Notebook on a nanobody against a phage DUF5675 domain-containing protein

The surface the binder covers is made mostly of loops. One stretch offers an acidic residue beside an alanine and a phenylalanine, and a neighbouring stretch adds another alanine, a second acid and an arginine. The target is the DUF5675 domain-containing protein from an uncultured Caudovirales phage, and the binder is a nanobody. Every structure and every binding effect here is calculated; none is measured.

Target sequence: MMIEMIRDMSLSYCTLGRIIINGKTFFTIERPWIPDAQAIGGRKGVSCIPLGEYRLDRHNGEAFQKVWALVNPSLGVYHLPQDVPTLQKPFARTACLIHPANFAHELRGCIAPGKNRAQDGAKQWMVSRSRDAVNEIRTLIGSALDVRITITDFQQRKTNELRIP

Starting nanobody, the first parent sequence: DVQLQASGGGSVQAGGSLRLSCVASQNIDDFLFMGWYRQVPGSQRERVALIHGGLPLYAGSVEGRFTISRDNAKNSIYLQMNNLKPEDSAVYYCRAKGDDGYWGQGTQVTVSS

The two are predicted to dock like this:
């Protein structure tokens, strides 16, 4: 199973996007991309994860159960701390999950899906009905064993589709 | 070595309120999450509330009645417990998790009917 995620807006405080799975679309919110010269996966705790292809591992942790972790060790993103090679531990990203949340400031590198995209009373971008979105994604993934997700951005897609009328 | 100091327990009648505090010996931004567990004698510790990054998470039995918060300047988290019930009586433990996990000493909460 191949899932597509497209980031379509980058702001100083968040990244907005969408997940497309079996023709169904869910809006997403993440932290902004914050690079770190020592960490290919971005600045720990404050950045979203890099563009690229990831394996989805099922995750049942202390904080979140029945969700998924994105994994690509070549991008510095691992499932659990014990999966990280010793020399990479200061820089690696771990437990980068798809889980319920509404705002970027509630995340440390995870992806929050929602049924809707909205702004709150302070004009901050958010997703809503995030628990519903996670539940529907769970149904669509079902018992599939080899699930992958690609993260691309709208700028990259527009560049690749350049045509002059 | 991380130290977690919990306080604010006590006795209260049903419908009352208590506020628990937990002070960490280091910057709480270093943890993936912090929160509260509780334990009744003869049972395992159960999750009550966590704050993961900036996201509060609650057990179903306390949602709407309890509020977890943090104050980074004081290296502290808090649990505001409202509309307390006798079944909320337990020893409450502060929890912090980064690469390793840490527990505070418990603080007793007793709710009488």
């Amino acid at each position: 199973m191949m899932i597509e995620m497209i980031r379509d807006m980058s702001l100083s405080y968040c990244t907005l996007g969408r997940i497309i799975i079996n023709g169904k679309t869910f809006f997403t919110i993440e932290r902004p991309w914050i690079p770190d010269a020592q960490a290919i996966g971005g600045r720990k705790g404050v950045s979203c994860i890099p563009l690229g292809e990831y394996r989805l591992d099922r995750h049942n942790g202390e904080a979140f159960q029945k969700v998924w972790a994105l994994v690509n060790p070549s991008l510095g993103v691992y499932h659990l701390p014990q999966d990280v090679p010793t020399l990479q531990k200061p820089f690696a990203r771990t437990a980068c999950l798809i889980h319920p949340a509404n705002f970027a400031h509630e995340l440390r590198g995870c992806i929050a899906p929602g049924k809707n995209r909205a702004q709150d009373g302070a004009k901050q971008w958010m997703v809503s009905r995030s628990r519903d979105a996670v539940n529907e994604i769970r149904t669509l993934i079902g018992s599939a064993l080899d699930v992958r997700i690609t993260i691309t951005d709208f700028q990259q897609r527009k560049t690749n589709e350049l045509r002059i009328p | 070595d991380v130290q977690l100091q919990a306080s604010g327990g006590g006795s209260v009648q049903a419908g009352g309120s208590l506020r628990l505090s937990c002070v960490a010996s280091q910057n709480i931004d270093d943890f993936l999450f912090m929160g509260w567990y509780r334990q009744v004698p003869g049972s395992q510790r159960e999750r009550v509330a966590l704050i993961h990054g900036g996201l509060p998470l609650y057990a179903g039995s306390v949602e709407g009645r309890f509020t977890i918060s943090r104050d980074n300047a004081k290296n502290s988290i808090y649990l505001q417990m409202n509309n307390l019930k006798p079944e909320d009586s337990a020893v409450y433990y502060c929890r912090a998790k980064g690469d390793d996990g840490y527990w505070g000493q418990g603080t007793q909460v007793t709710v009488s009917s």

Numbering runs sequentially along each chain. In the starting model, the binder's F33 (CDR1), L50, H52 and L57 (CDR2) gather around the target's A63, with R47 and Y37 of the framework and R95 of CDR3 close to the target's E62. L55 reaches the target's F64, A101 and E106, while the backbone of D29 hydrogen-bonds to the target's R108.

The first mutant carries L50→Q, in CDR2. In the parent sequence, L50 packs against the target's A63. Under L50→Q, the interface with the target is predicted to become much weaker. The model finds no settled placement, so no new contacts can be read. Probably the polar amide is a poor replacement for a greasy side chain against alanine.

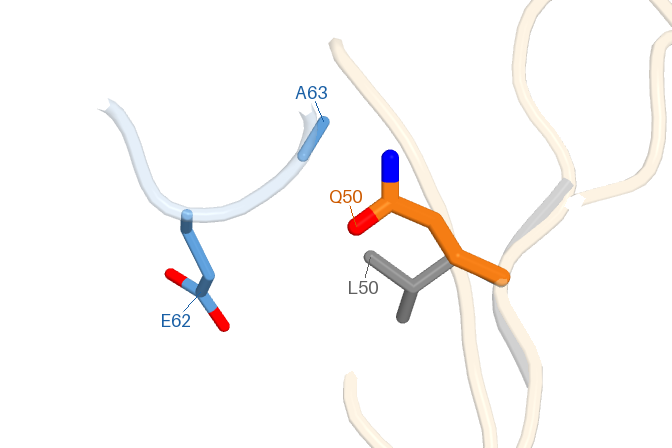
Close-up of L50→Q laid onto the earlier design's pose, with the old side chain gray, the new one orange and the target's E62 and A63 blue. Here and below, any dashes link polar atoms that lie close in one sampled model; the text follows the consensus of the predictions, so the two can differ.

The next mutant carries R95→Q, in CDR3. R95 forms a salt bridge with the target's E62. It is through R95→Q that the binder is modified, and its predicted affinity for the target falls steeply. The pose is no longer reliable. Glutamine is polar but uncharged, so the likely cost is the charge pairing with E62.

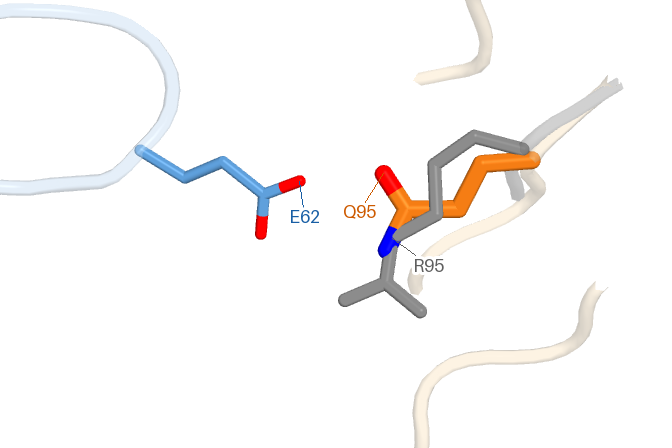
Close-up of R95→Q laid onto the earlier design's pose, with the target's E62.

At the same position, the next mutant carries R95→Y, again replacing the partner of the target's E62. When introduced into this binder, R95→Y is predicted to impair binding severely. Again no dependable complex emerges. Tyrosine brings an aromatic ring but no positive charge, which suggests that size alone cannot stand in for the salt bridge.

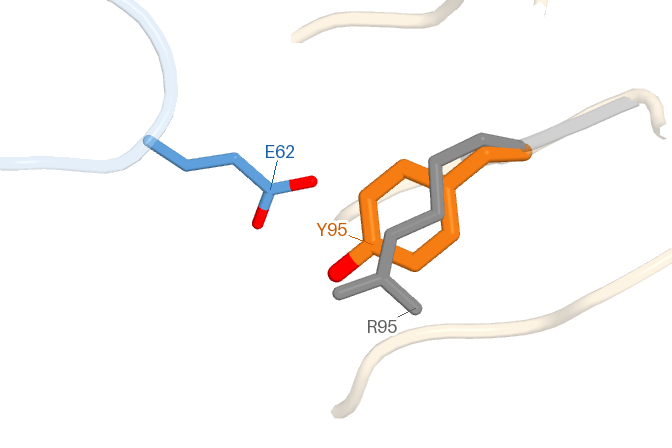
Close-up of R95→Y laid onto the earlier design's pose, with the target's E62.

In CDR1, the next mutant carries F33→N. F33 lies against the target's E62 and A63. The way I see it, F33→N is a large loss for predicted binding. The modelled complex has no trustworthy arrangement. Asparagine is small and polar, so it probably gives up the hydrophobic surface that phenylalanine lays over this patch.

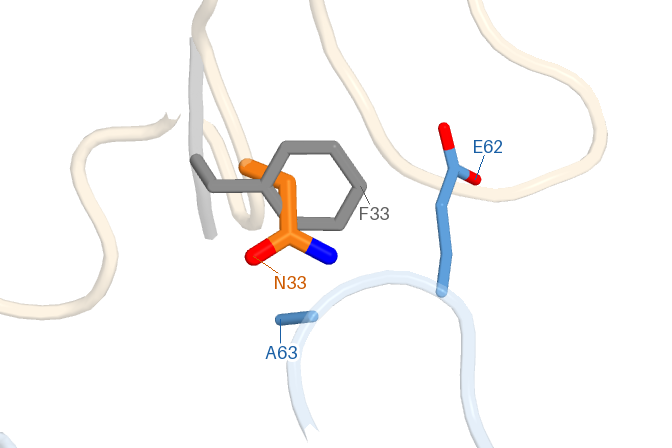
Close-up of F33→N laid onto the earlier design's pose, with the target's E62 and A63.

The next mutant carries F33→Y, which keeps the ring over the target's E62 and A63 and adds a hydroxyl. The F33→Y variant, modelled in complex with the target, is seemingly a much weaker binder. No firm pose remains to show where the ring goes. The added polar group may be what this spot does not accommodate.

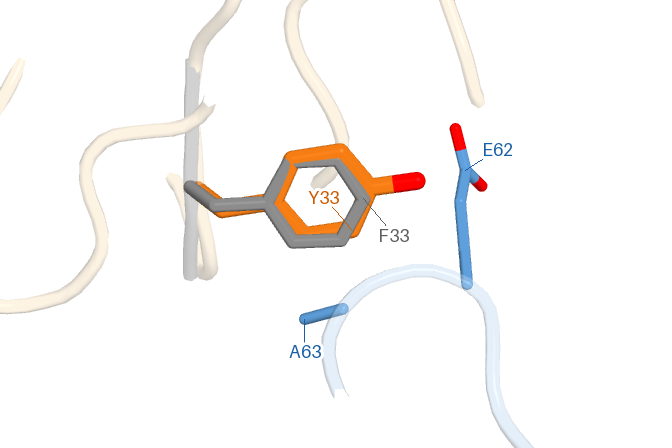
Close-up of F33→Y laid onto the earlier design's pose, with the target's E62 and A63.

Back in CDR2, the next mutant carries L50→R, at the leucine that packs against the target's A63. Variant L50→R is annotated as strongly affinity-lowering, by prediction only. The binder's position on the target becomes uncertain. Arginine is long and charged, and like glutamine it probably does not suit a place where leucine meets alanine, even with the acidic E62 nearby.

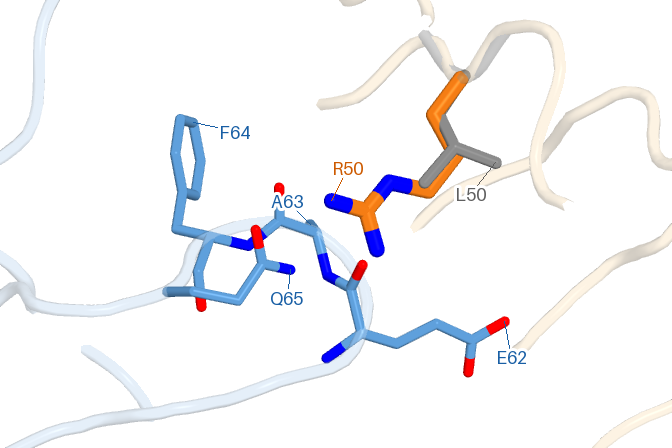
Close-up of L50→R laid onto the earlier design's pose, with the target's E62, A63, F64 and Q65.

The next mutant carries H52→S, also in CDR2. H52 packs against the target's A63 and F64. Under H52→S, the interface with the target is predicted to become much weaker. The contacts cannot be traced, because the model does not commit to one pose. Serine has no ring, so the loss of aromatic surface beside F64 is a reasonable suspect.

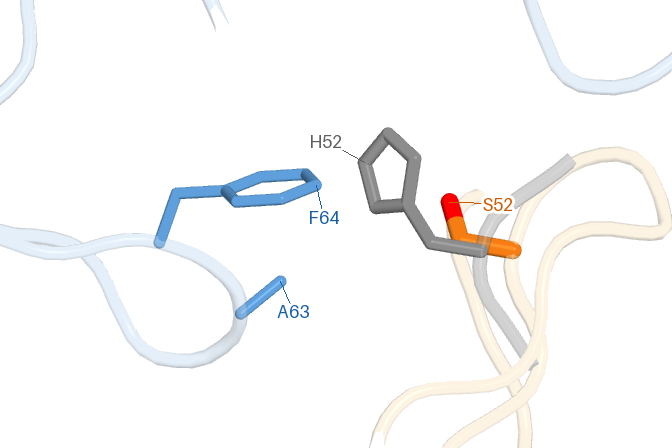
Close-up of H52→S laid onto the earlier design's pose, with the target's A63 and F64.

At the same position, the next mutant carries H52→Y, with the histidine again starting against the target's A63 and F64. It is through H52→Y that the binder is modified, and its predicted affinity for the target rises. Y52 meets the same two residues. Its larger aromatic ring probably covers them better. H52→Y is carried forward into the parent sequence.

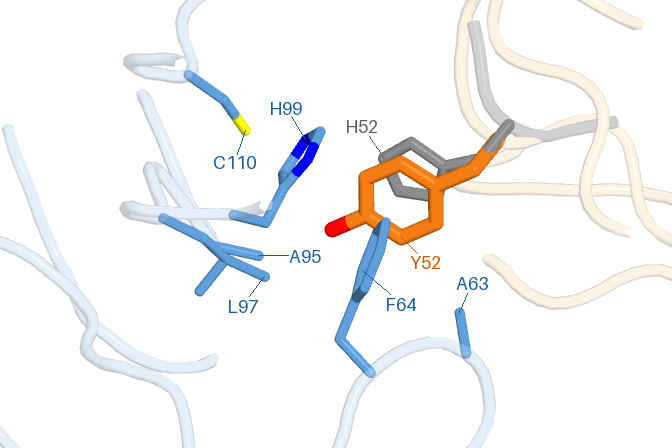
Close-up of H52→Y, with the target's A63, F64, A95, L97, H99 and C110.

The next mutant carries G53→S, in CDR2. G53 has no side chain and only grazes the target's E106 and R108. When introduced into this binder, G53→S is predicted to impair binding. S53 now rests against the target's L107 and R108, so the contacts do not explain the decline. The parent sequence keeps G53.

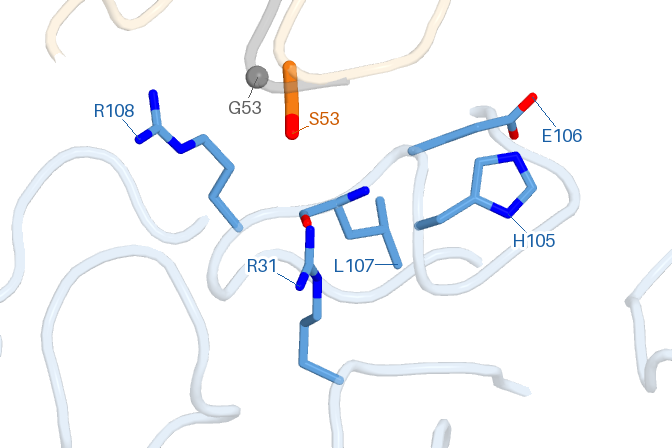
Close-up of G53→S, with the target's R31, H105, E106, L107 and R108.

The next mutant carries L55→Y, in CDR2. L55 packs against the target's F64, A101 and E106, and its backbone hydrogen-bonds with the backbone of E106. The way I see it, L55→Y is a gain for predicted binding. Y55 keeps all of this and also reaches the target's H99 and P100, probably because the side chain is larger. The parent sequence now carries Y55 as well as Y52.

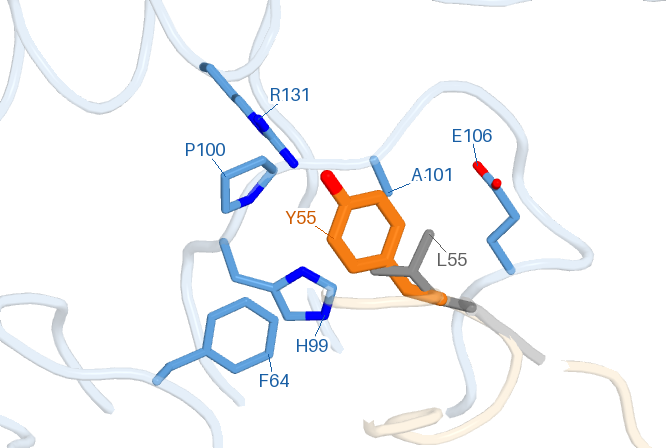
Close-up of L55→Y, with the target's F64, H99, P100, A101, E106 and R131.

The next mutant carries L57→I, at the far end of CDR2. L57 packs against the target's A63 and F64. The L57→I variant, modelled in complex with the target, is seemingly no different as a binder. I57 touches the same pair, as might be expected of a side chain equal in size and equally hydrophobic. The parent sequence keeps L57.

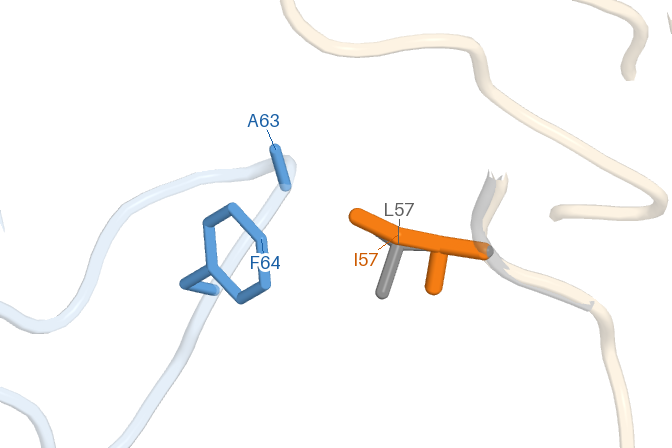
Close-up of L57→I, with the target's A63 and F64.

At the same position, the next mutant carries L57→S, again replacing the leucine on the target's A63 and F64. Variant L57→S is annotated as affinity-lowering, by prediction. S57 holds no steady contact. Hydrogen bonds from R47 to the backbone of the target's A63, and from Y52 to that of A95, also disappear. Serine is probably too small and polar here. The parent sequence is unchanged.

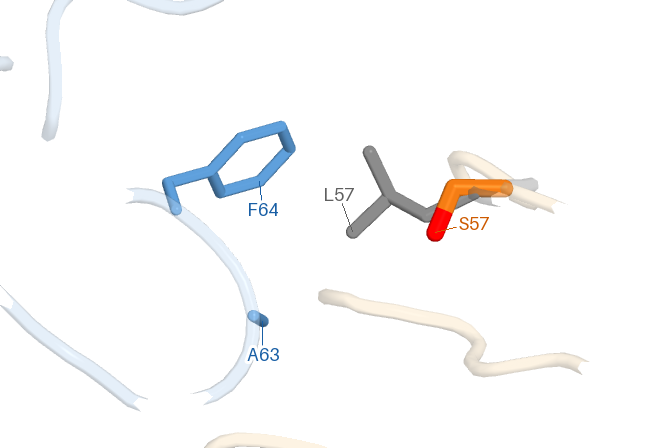
Close-up of L57→S, with the target's A63 and F64.

The next mutant carries G53→L, returning to the glycine that grazes the target's E106 and R108. Under G53→L, the interface with the target is predicted to become stronger. L53 packs against the target's E106, L107 and R108, while L32 gains contact with R108 and Y55 with N102. In exchange, D29 loses its hydrogen bond and salt bridge to R108, and Y52 its bond to the A95 backbone. The added hydrophobic surface probably outweighs these losses. L53 joins the parent sequence.

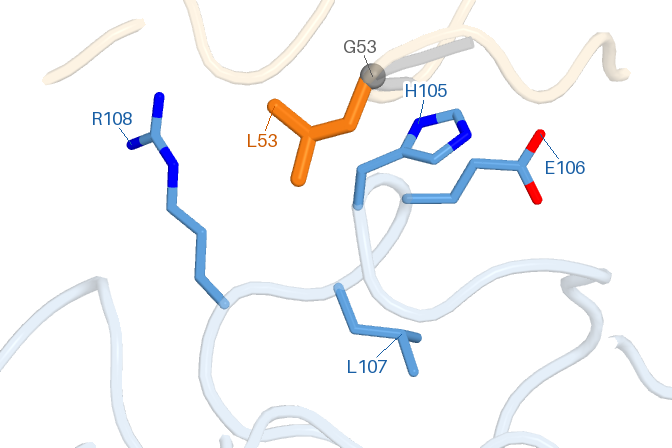
Close-up of G53→L, with the old binder laid onto the new pose and the target's H105, E106, L107 and R108.

The next mutant carries Y55→R. Y55 now packs against the target's P100, A101, N102 and E106. It is through Y55→R that the binder is modified, and its predicted affinity for the target falls steeply. The complex loses a clear pose. Arginine could in principle attract the acidic E106, but that seems not to make up for the missing aromatic ring.

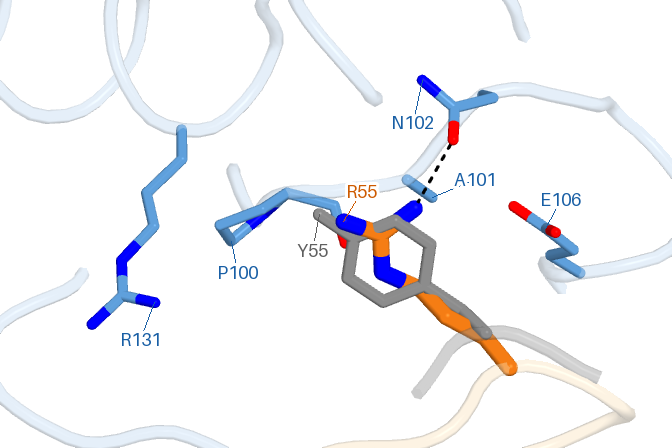
Close-up of Y55→R, with the target's P100, A101, N102, E106 and R131.

In CDR1, the next mutant carries F31→W. F31 makes only marginal contact with the target's R108. When introduced into this binder, F31→W is predicted to impair binding severely. No stable placement is found. So slight a starting contact does not account for so large a drop; the extra bulk of tryptophan may disturb the loop, but that is a guess.

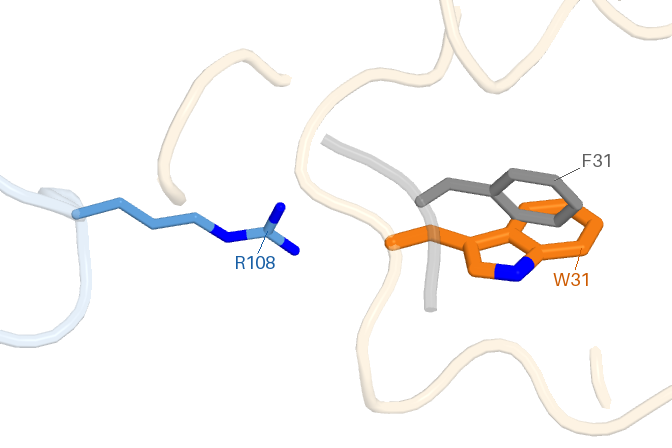
Close-up of F31→W laid onto the earlier design's pose, with the target's R108.

The next mutant carries Y52→H, restoring the starting residue in the present parent sequence, where Y52 packs against the target's A63, F64 and H99. The way I see it, Y52→H is a large loss for predicted binding. The model cannot place the binder with confidence. The direction agrees with the earlier exchange at this position, and the smaller, more polar ring is the likely reason.

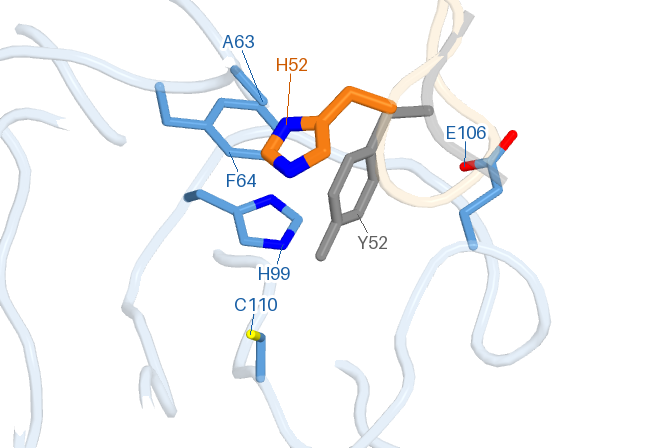
Close-up of Y52→H laid onto the earlier design's pose, with the target's A63, F64, H99, E106 and C110.

The next mutant carries L57→F, at the leucine on the target's A63 and F64. The L57→F variant, modelled in complex with the target, is seemingly a much weaker binder. Its pose is too uncertain to yield contacts. Phenylalanine is hydrophobic, so its greater bulk is the likelier problem.

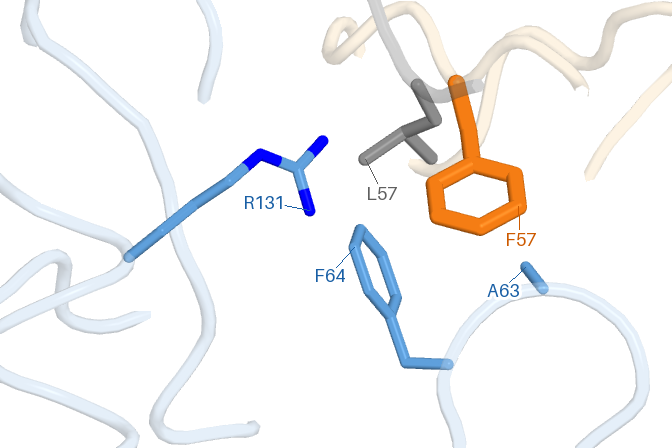
Close-up of L57→F, with the target's A63, F64 and R131.

The next mutant carries Y55→F, which removes only the hydroxyl from the ring over the target's P100, A101, N102 and E106. Variant Y55→F is annotated as affinity-preserving, by prediction. F55 keeps those neighbours and adds R131. The backbone of P56 gains a hydrogen bond to R131, while the binder's E63 loses its salt bridge with it. The ring probably matters more than the hydroxyl. The parent sequence keeps Y55.

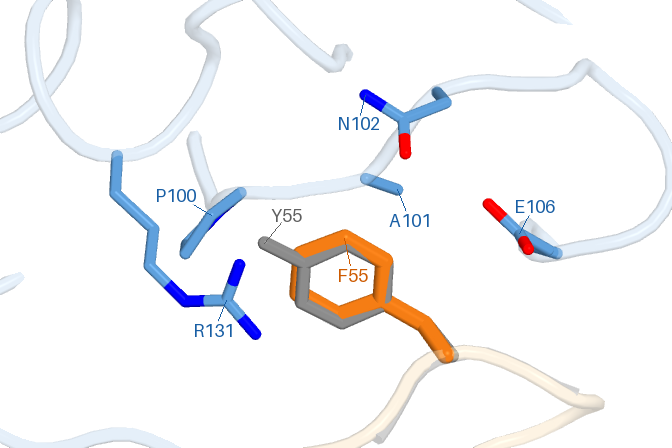
Close-up of Y55→F, with the target's P100, A101, N102, E106 and R131.

The best design is therefore the parent sequence with H52→Y, L55→Y and G53→L, predicted to bind far more strongly than the starting nanobody.

Final nanobody: DVQLQASGGGSVQAGGSLRLSCVASQNIDDFLFMGWYRQVPGSQRERVALIYLGYPLYAGSVEGRFTISRDNAKNSIYLQMNNLKPEDSAVYYCRAKGDDGYWGQGTQVTVSS

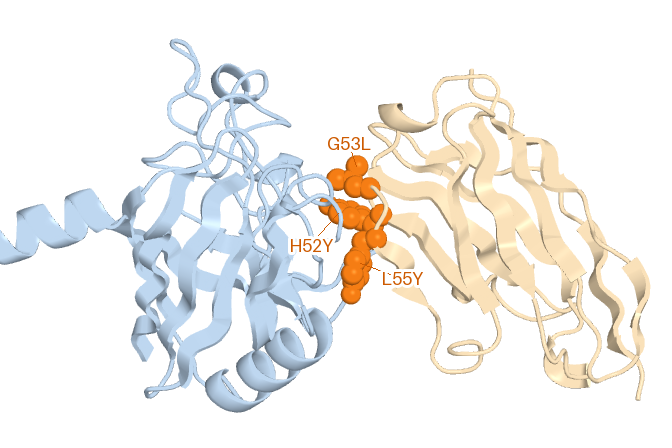
The whole final complex, with the target pale blue, the binder pale orange and the side chains that differ from the start shown as orange spheres.

What the predictions favor for this target is a hydrophobic and aromatic CDR2 held beside a charged anchor. Position 95 wants arginine to pair with the target's E62; neither a neutral polar residue nor an aromatic one replaces it. Around A63, position 33 wants phenylalanine without an added hydroxyl, and position 50 wants leucine rather than a polar or charged side chain. Position 52 does best with tyrosine, ahead of histidine, while serine fares badly. Position 57 accepts leucine or isoleucine, but not small serine or bulky phenylalanine.

Toward P100, A101 and E106, position 55 favors an aromatic ring, with tyrosine and phenylalanine about equal, leucine behind them and arginine to be avoided. At position 53, leucine improves on glycine and serine does not, though leucine's gain comes with shifts elsewhere in the interface. F31 is best left alone, for reasons the contacts do not show. Y37 and R47 also touch the target in the final model, but no substitution tests them.